# A minibinder interface, one side chain at a time

The target was a bacterial polymerase nucleotidyl transferase domain-containing protein.

Target sequence: MATINAVVSKCKTILECHYGSQFKGLVLYGSVARNQANSTSDIDLLVLLDTPFDYFRELRRIIDILYPLQLETDRLISAKPVSLDEFEQGRFQLYRNAKREGVLV

Starting minibinder: NNLSPAERAEREFQAQARAHAEEVEPEVVELLRRLEEAGLEEEYREARREFRRIRREPDPLDMLYKLLFLLTAIQGILYILEQNQ

Nothing here was measured experimentally; all structures and binding effects are computational predictions.

## Helix 1 and its neighbours

The first mutant, Q16R with L64F, was predicted to be unfavorable for binding. On binder helix 1, R16 kept glutamine's contact with target F56 and added a salt bridge to target D54. On helix 3, F64 met target F56 and L59, just as leucine had. These contacts did not explain the setback, and the starting design remained the current lead.

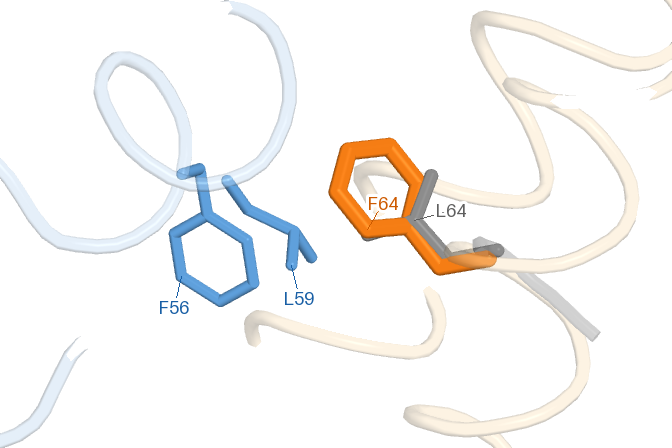
Binder L64F beside target F56 and L59, with the old side chain gray, the new one orange and target residues blue. Here and below, any dashes link polar atoms that lie close in one sampled model; the text goes by what most predictions agree on, which may be fewer bonds.

In modelled binding, A9E, E25I and L81Y together made the binder far superior to the current lead. A9 on helix 1 had only grazed target R91 and F92, whereas the longer, negatively charged glutamate lay against R91 and formed a salt bridge. Nearby, binder E10 gained a hydrogen bond to the backbone of target Q93. Binder Y65 and K66 picked up target A79 and L76, respectively, while binder T72 lost its hydrogen bond to target D64. Positions 25 and 81 had no lasting contact before or after, so the new charge pair was a plausible but unisolated explanation. All three substitutions were carried forward.

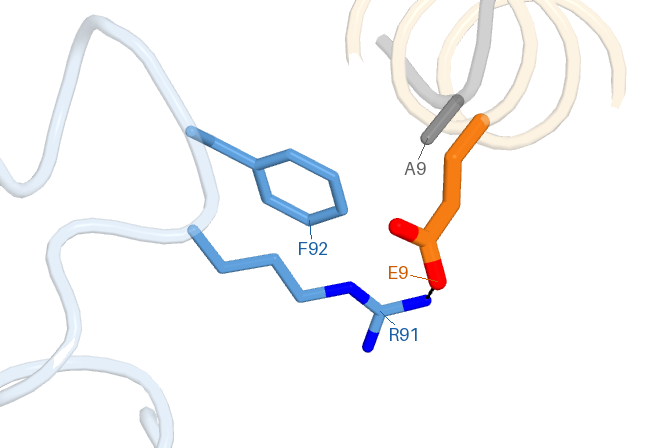
Binder A9E beside target R91 and F92.

With E9A, E57S and D62N, recognition of the target was expected to deteriorate sharply. Alanine gave up the salt bridge to target R91, and neutral N62 on helix 3 gave up the one to target K80. Binder loop position 57 stayed out of contact. Losing the acidic partners for these basic residues probably mattered.

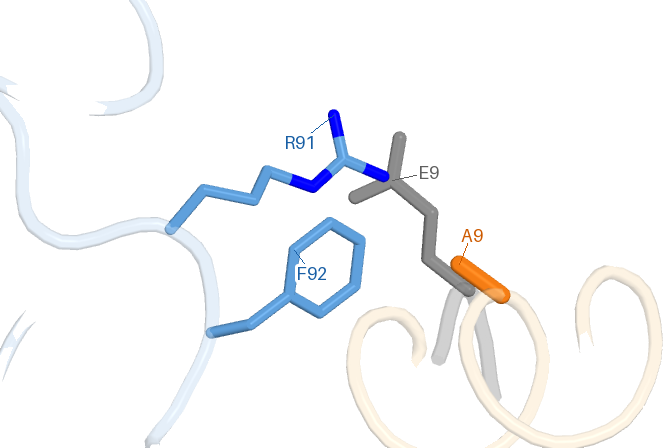
Binder E9A beside target R91 and F92.

E9M with K66A was expected to weaken the complex greatly. Methionine, long but uncharged, only brushed target R91, suggesting that length could not replace charge. On helix 3, A66 no longer reached target L76, and binder Y65 lost packing against target I77 and A79, so the blame could have been shared.

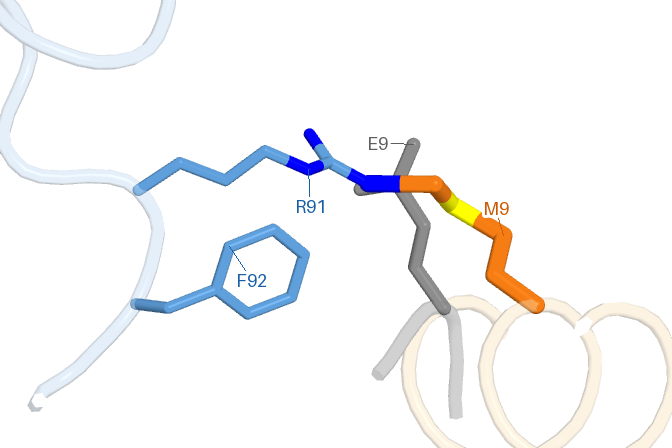
Binder E9M near target R91 and F92.

Judged against the current lead, the F13I and L68Y mutant had a much looser predicted hold. F13 on helix 1 had nestled among the target's aromatic Y55, F56 and F92, but the smaller isoleucine merely skimmed F56. On helix 3, Y68 kept leucine's contacts with target R60 and I63, leaving lost aromatic packing as the likelier cause.

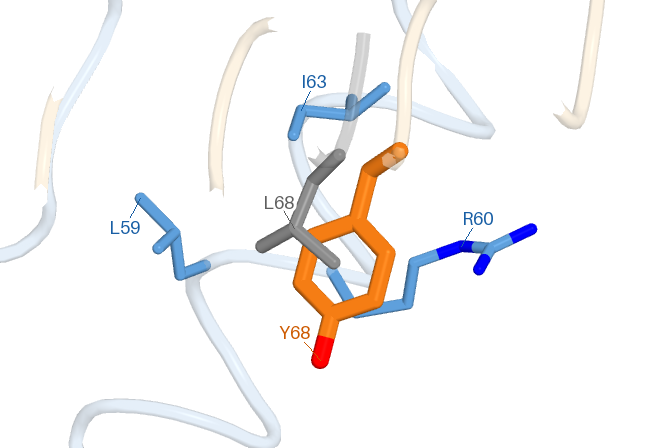
Binder L68Y beside target L59, R60 and I63.

The combination of E9W, F13M and A17S was computed to be highly unfavorable. W9 traded the salt bridge with target R91 for contact with target F92, which binder positions 10 and 13 both lost. M13 still touched target Y55 and F56, and S17, like alanine, touched F56. A ring at position 9 apparently could not make up for the losses around it.

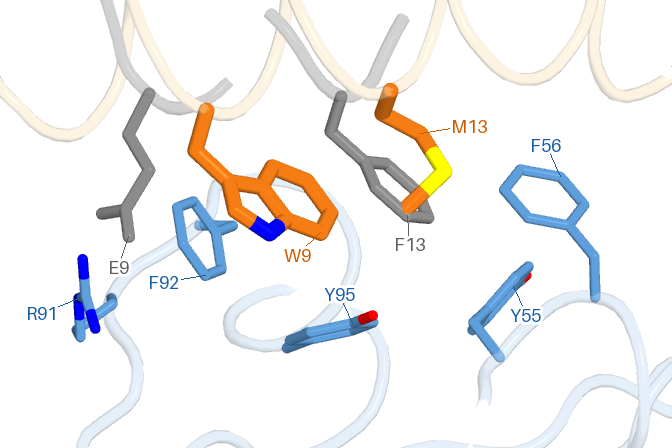
Binder F13M and E9W among target Y55, F56, R91, F92 and Y95.

## The target's helical face, from Y55 to Y67

For predicted binding, H20W with A73Y left the binder on par with the current lead. The larger W20 on helix 1 reached target Y55 as well as F56, while Y73 on helix 3 only grazed target Y67, where alanine had packed. Target F56 exchanged binder F13, Q16 and A17 for V24 and L68, perhaps an even trade. Neither substitution was kept.

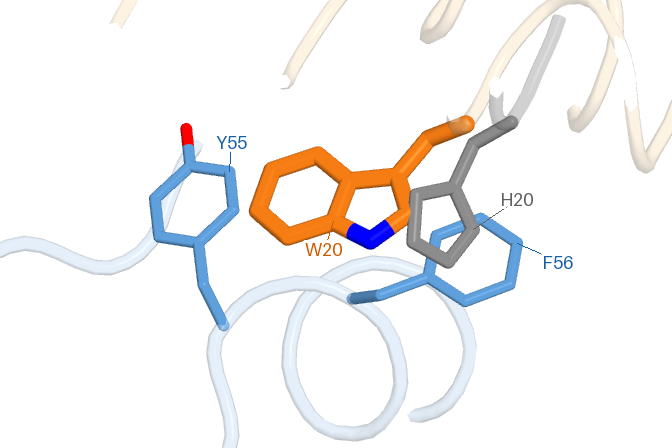
Binder H20W beside target Y55 and F56.

Modelled recognition deteriorated steeply with E46L and T72I. Position 46 on helix 2 made no steady contact either way. On helix 3, I72 added target I63 and D64 to threonine's contact with Y67, while binder E10 lost its bond to target Q93. Placing a nonpolar group against a carboxylate may have been costly, though the contacts gave no clear answer.

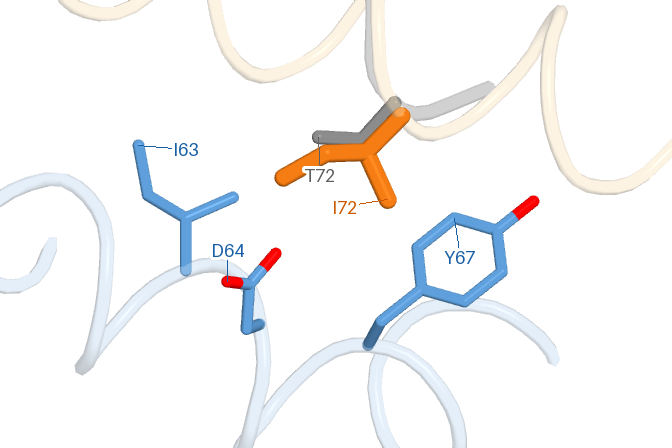
Binder T72I beside target I63, D64 and Y67.

H20D, Y65R and A73G were together expected to weaken the complex severely. Binder H20 had touched target F56, and A73 target Y67. Y65 on helix 3 had rested against target L59, I63, I77, S78 and A79, hydrogen bonding to the backbone of I77 and A79. The mutant could not be placed reliably on the target, so loss of that tyrosine anchor was only a suspected cause.

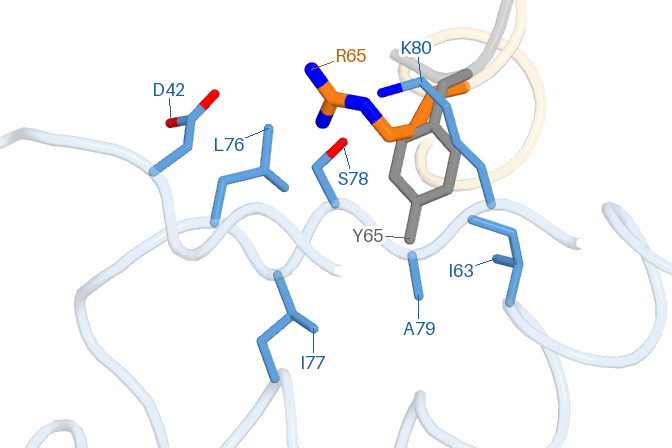
Binder Y65R near target D42, I63 and the stretch from L76 to K80.

Compared with the current lead, the E9A, K66Y and L68I mutant had a far looser computed grip. Y66 kept target L76 and added a hydrogen bond to target D42, while I68 added target L59 to R60 and I63. However, the salt bridge to target R91 and the bond to target Q93 disappeared, and the extra helix 3 contacts seemingly did not compensate.

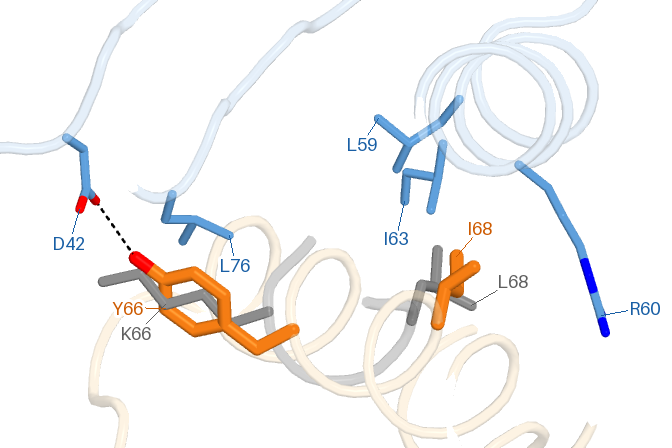
Binder L68I and K66Y among target D42, L59, R60, I63 and L76.

Combining F13R, H20E and A73L was predicted to be strongly unfavorable. Binder F13 and H20 had both leaned on the aromatic patch around target F56, and A73 on target Y67. No trustworthy bound arrangement emerged, but charged side chains were plausibly poor partners for that largely nonpolar patch.

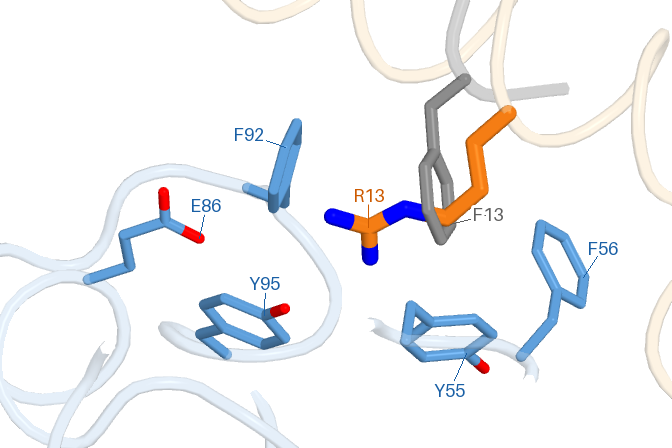
Binder F13R among target Y55, F56, E86, F92 and Y95.

## Side-chain packing around target I63, L76 and F56

In terms of predicted binding, F69V with Y81L made the binder superior to the current lead. F69 on helix 3 had contacted target Y67, Q70 and L76, whereas valine sat against I63 and L76. A compact branched side chain may have suited that aliphatic pair better, although it was not tested alone. Position 81 returned to its original leucine, still without steady contact. Both substitutions entered the current lead.

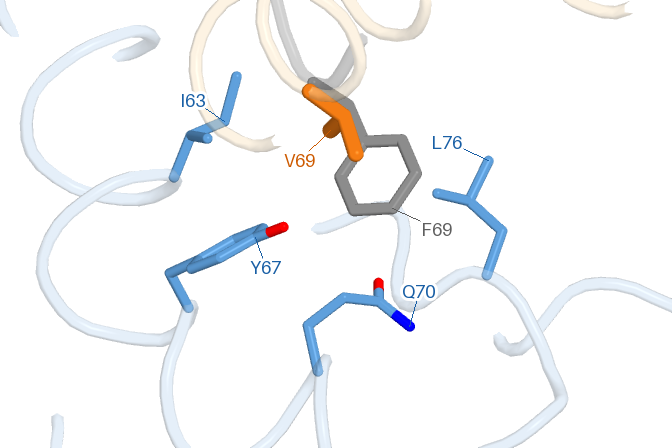
Binder F69V beside target I63, Y67, Q70 and L76.

With E9Q, L68F and T72W, recognition was forecast to deteriorate greatly. Q9 replaced the salt bridge to target R91 with a hydrogen bond. F68 spread from target I63 onto L59 and R60, and W72 kept target Y67 while packing and hydrogen bonding with D64. Lost charge, excess bulk or both could have been responsible.

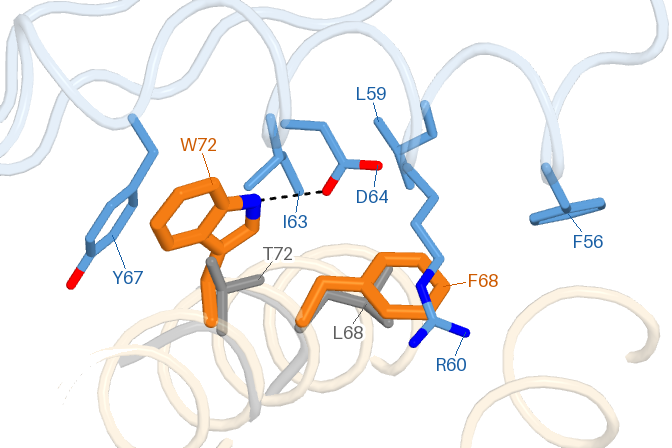
Binder L68F and T72W along target F56, L59, R60, I63, D64 and Y67.

F13Y with V24E, both on helix 1, was expected to leave the complex far weaker. F13 had occupied the target's aromatic cluster, while V24 had scarcely reached target R60. The mutant's placement was too uncertain to read contacts from. Burying an extra hydroxyl might have been costly, but the new glutamate could not be ruled out.

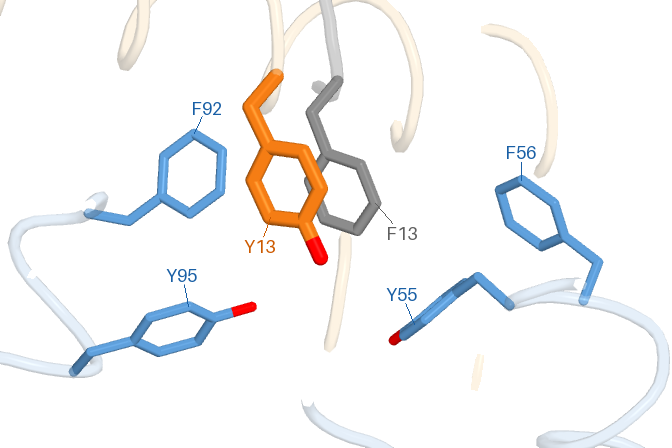
Binder F13Y among target Y55, F56, F92 and Y95.

Set against the current lead, the H20F, D62Y and V69I mutant had a much looser modelled hold. F20 retained target F56, and I69 retained target I63 and L76. Y62 exchanged the salt bridge to target K80 for packing against target D42 and L76 and a hydrogen bond to D42. As with D62N, the missing charge was a reasonable suspect.

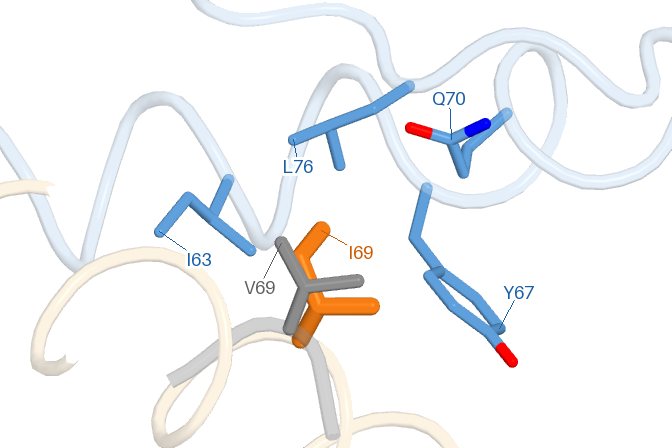
Binder V69I beside target I63, Y67, Q70 and L76.

## Contacts with the target's backbone

E10N with H20V was computed to be very unfavorable. E10 on helix 1 had rested against target F92 and hydrogen bonded to the backbone of Q93, but the shorter asparagine did neither. Binder F13 also lost target F92, while V20 still touched target F56. This suggested that helix 1 needed glutamate's reach or charge here.

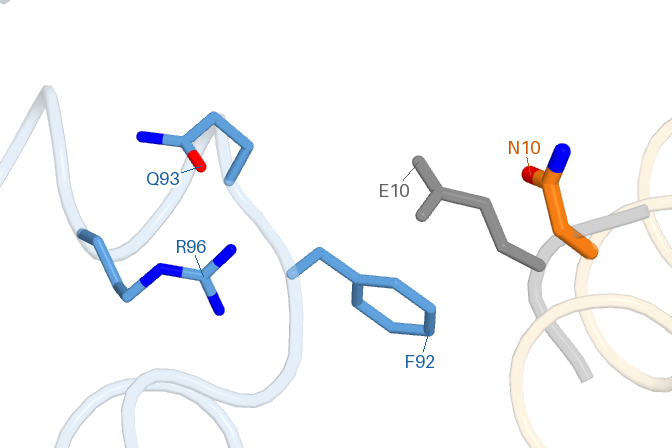
Binder E10N near target F92, Q93 and R96.

F13L, H20F and Y65E made the binder far inferior to the current lead in predicted binding. L13 lost target F92, while F20 kept target F56. E65 gained a salt bridge to target K80 and a hydrogen bond to S78, and retained the backbone bond to A79, but it lost target I63 and I77 entirely. New polar contacts apparently could not replace the rings at positions 13 and 65.

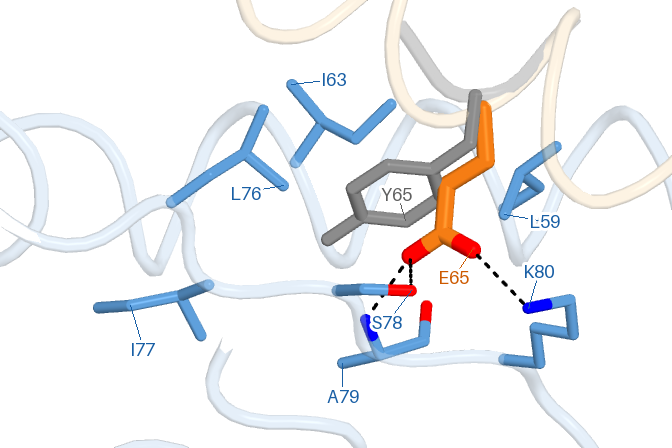
Binder Y65E near target L59, I63 and the stretch from L76 to K80.

## The whole interface

The best design carried A9E, E25I and F69V relative to the start. It was predicted to bind far better than the starting design, with a confidently modelled interface.

Final sequence: NNLSPAEREEREFQAQARAHAEEVIPEVVELLRRLEEAGLEEEYREARREFRRIRREPDPLDMLYKLLVLLTAIQGILYILEQNQ

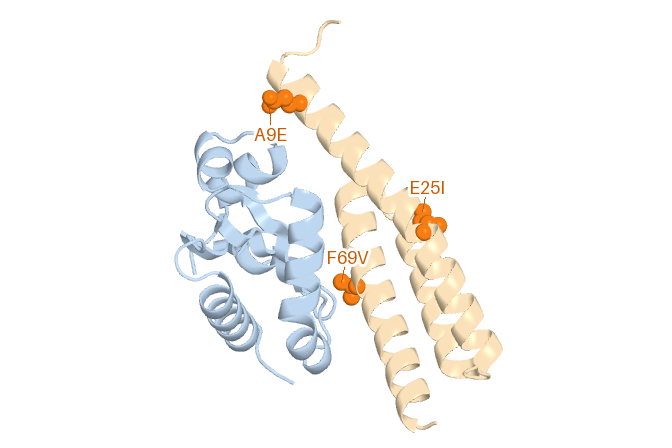
The final complex, with the target pale blue, the binder pale orange and side chains that differ from the start as orange spheres.

On binder helix 1, the predictions favored glutamate at 9 for target R91, glutamate at 10 for target F92 and the Q93 backbone, and phenylalanine at 13 among target Y55, F56 and F92. Binder Q16, A17 and H20 completed the packing around F56, with tryptophan tolerated at 20 in one combination.

On helix 3, they favored aspartate at 62 for target K80 and tyrosine at 65, which combined nonpolar packing with hydrogen bonds to the target's strand. Leucines at 61, 64 and 68 and a compact valine at 69 supplied aliphatic packing, while binder K66 and T72 covered target L76 and Y67.

Because substitutions always came in groups, these preferences remain inferences. The predictions argued against neutralizing the acids at 9, 10 and 62, replacing F13 or Y65, or adding bulk at 68 and 72 simply to touch more of the target.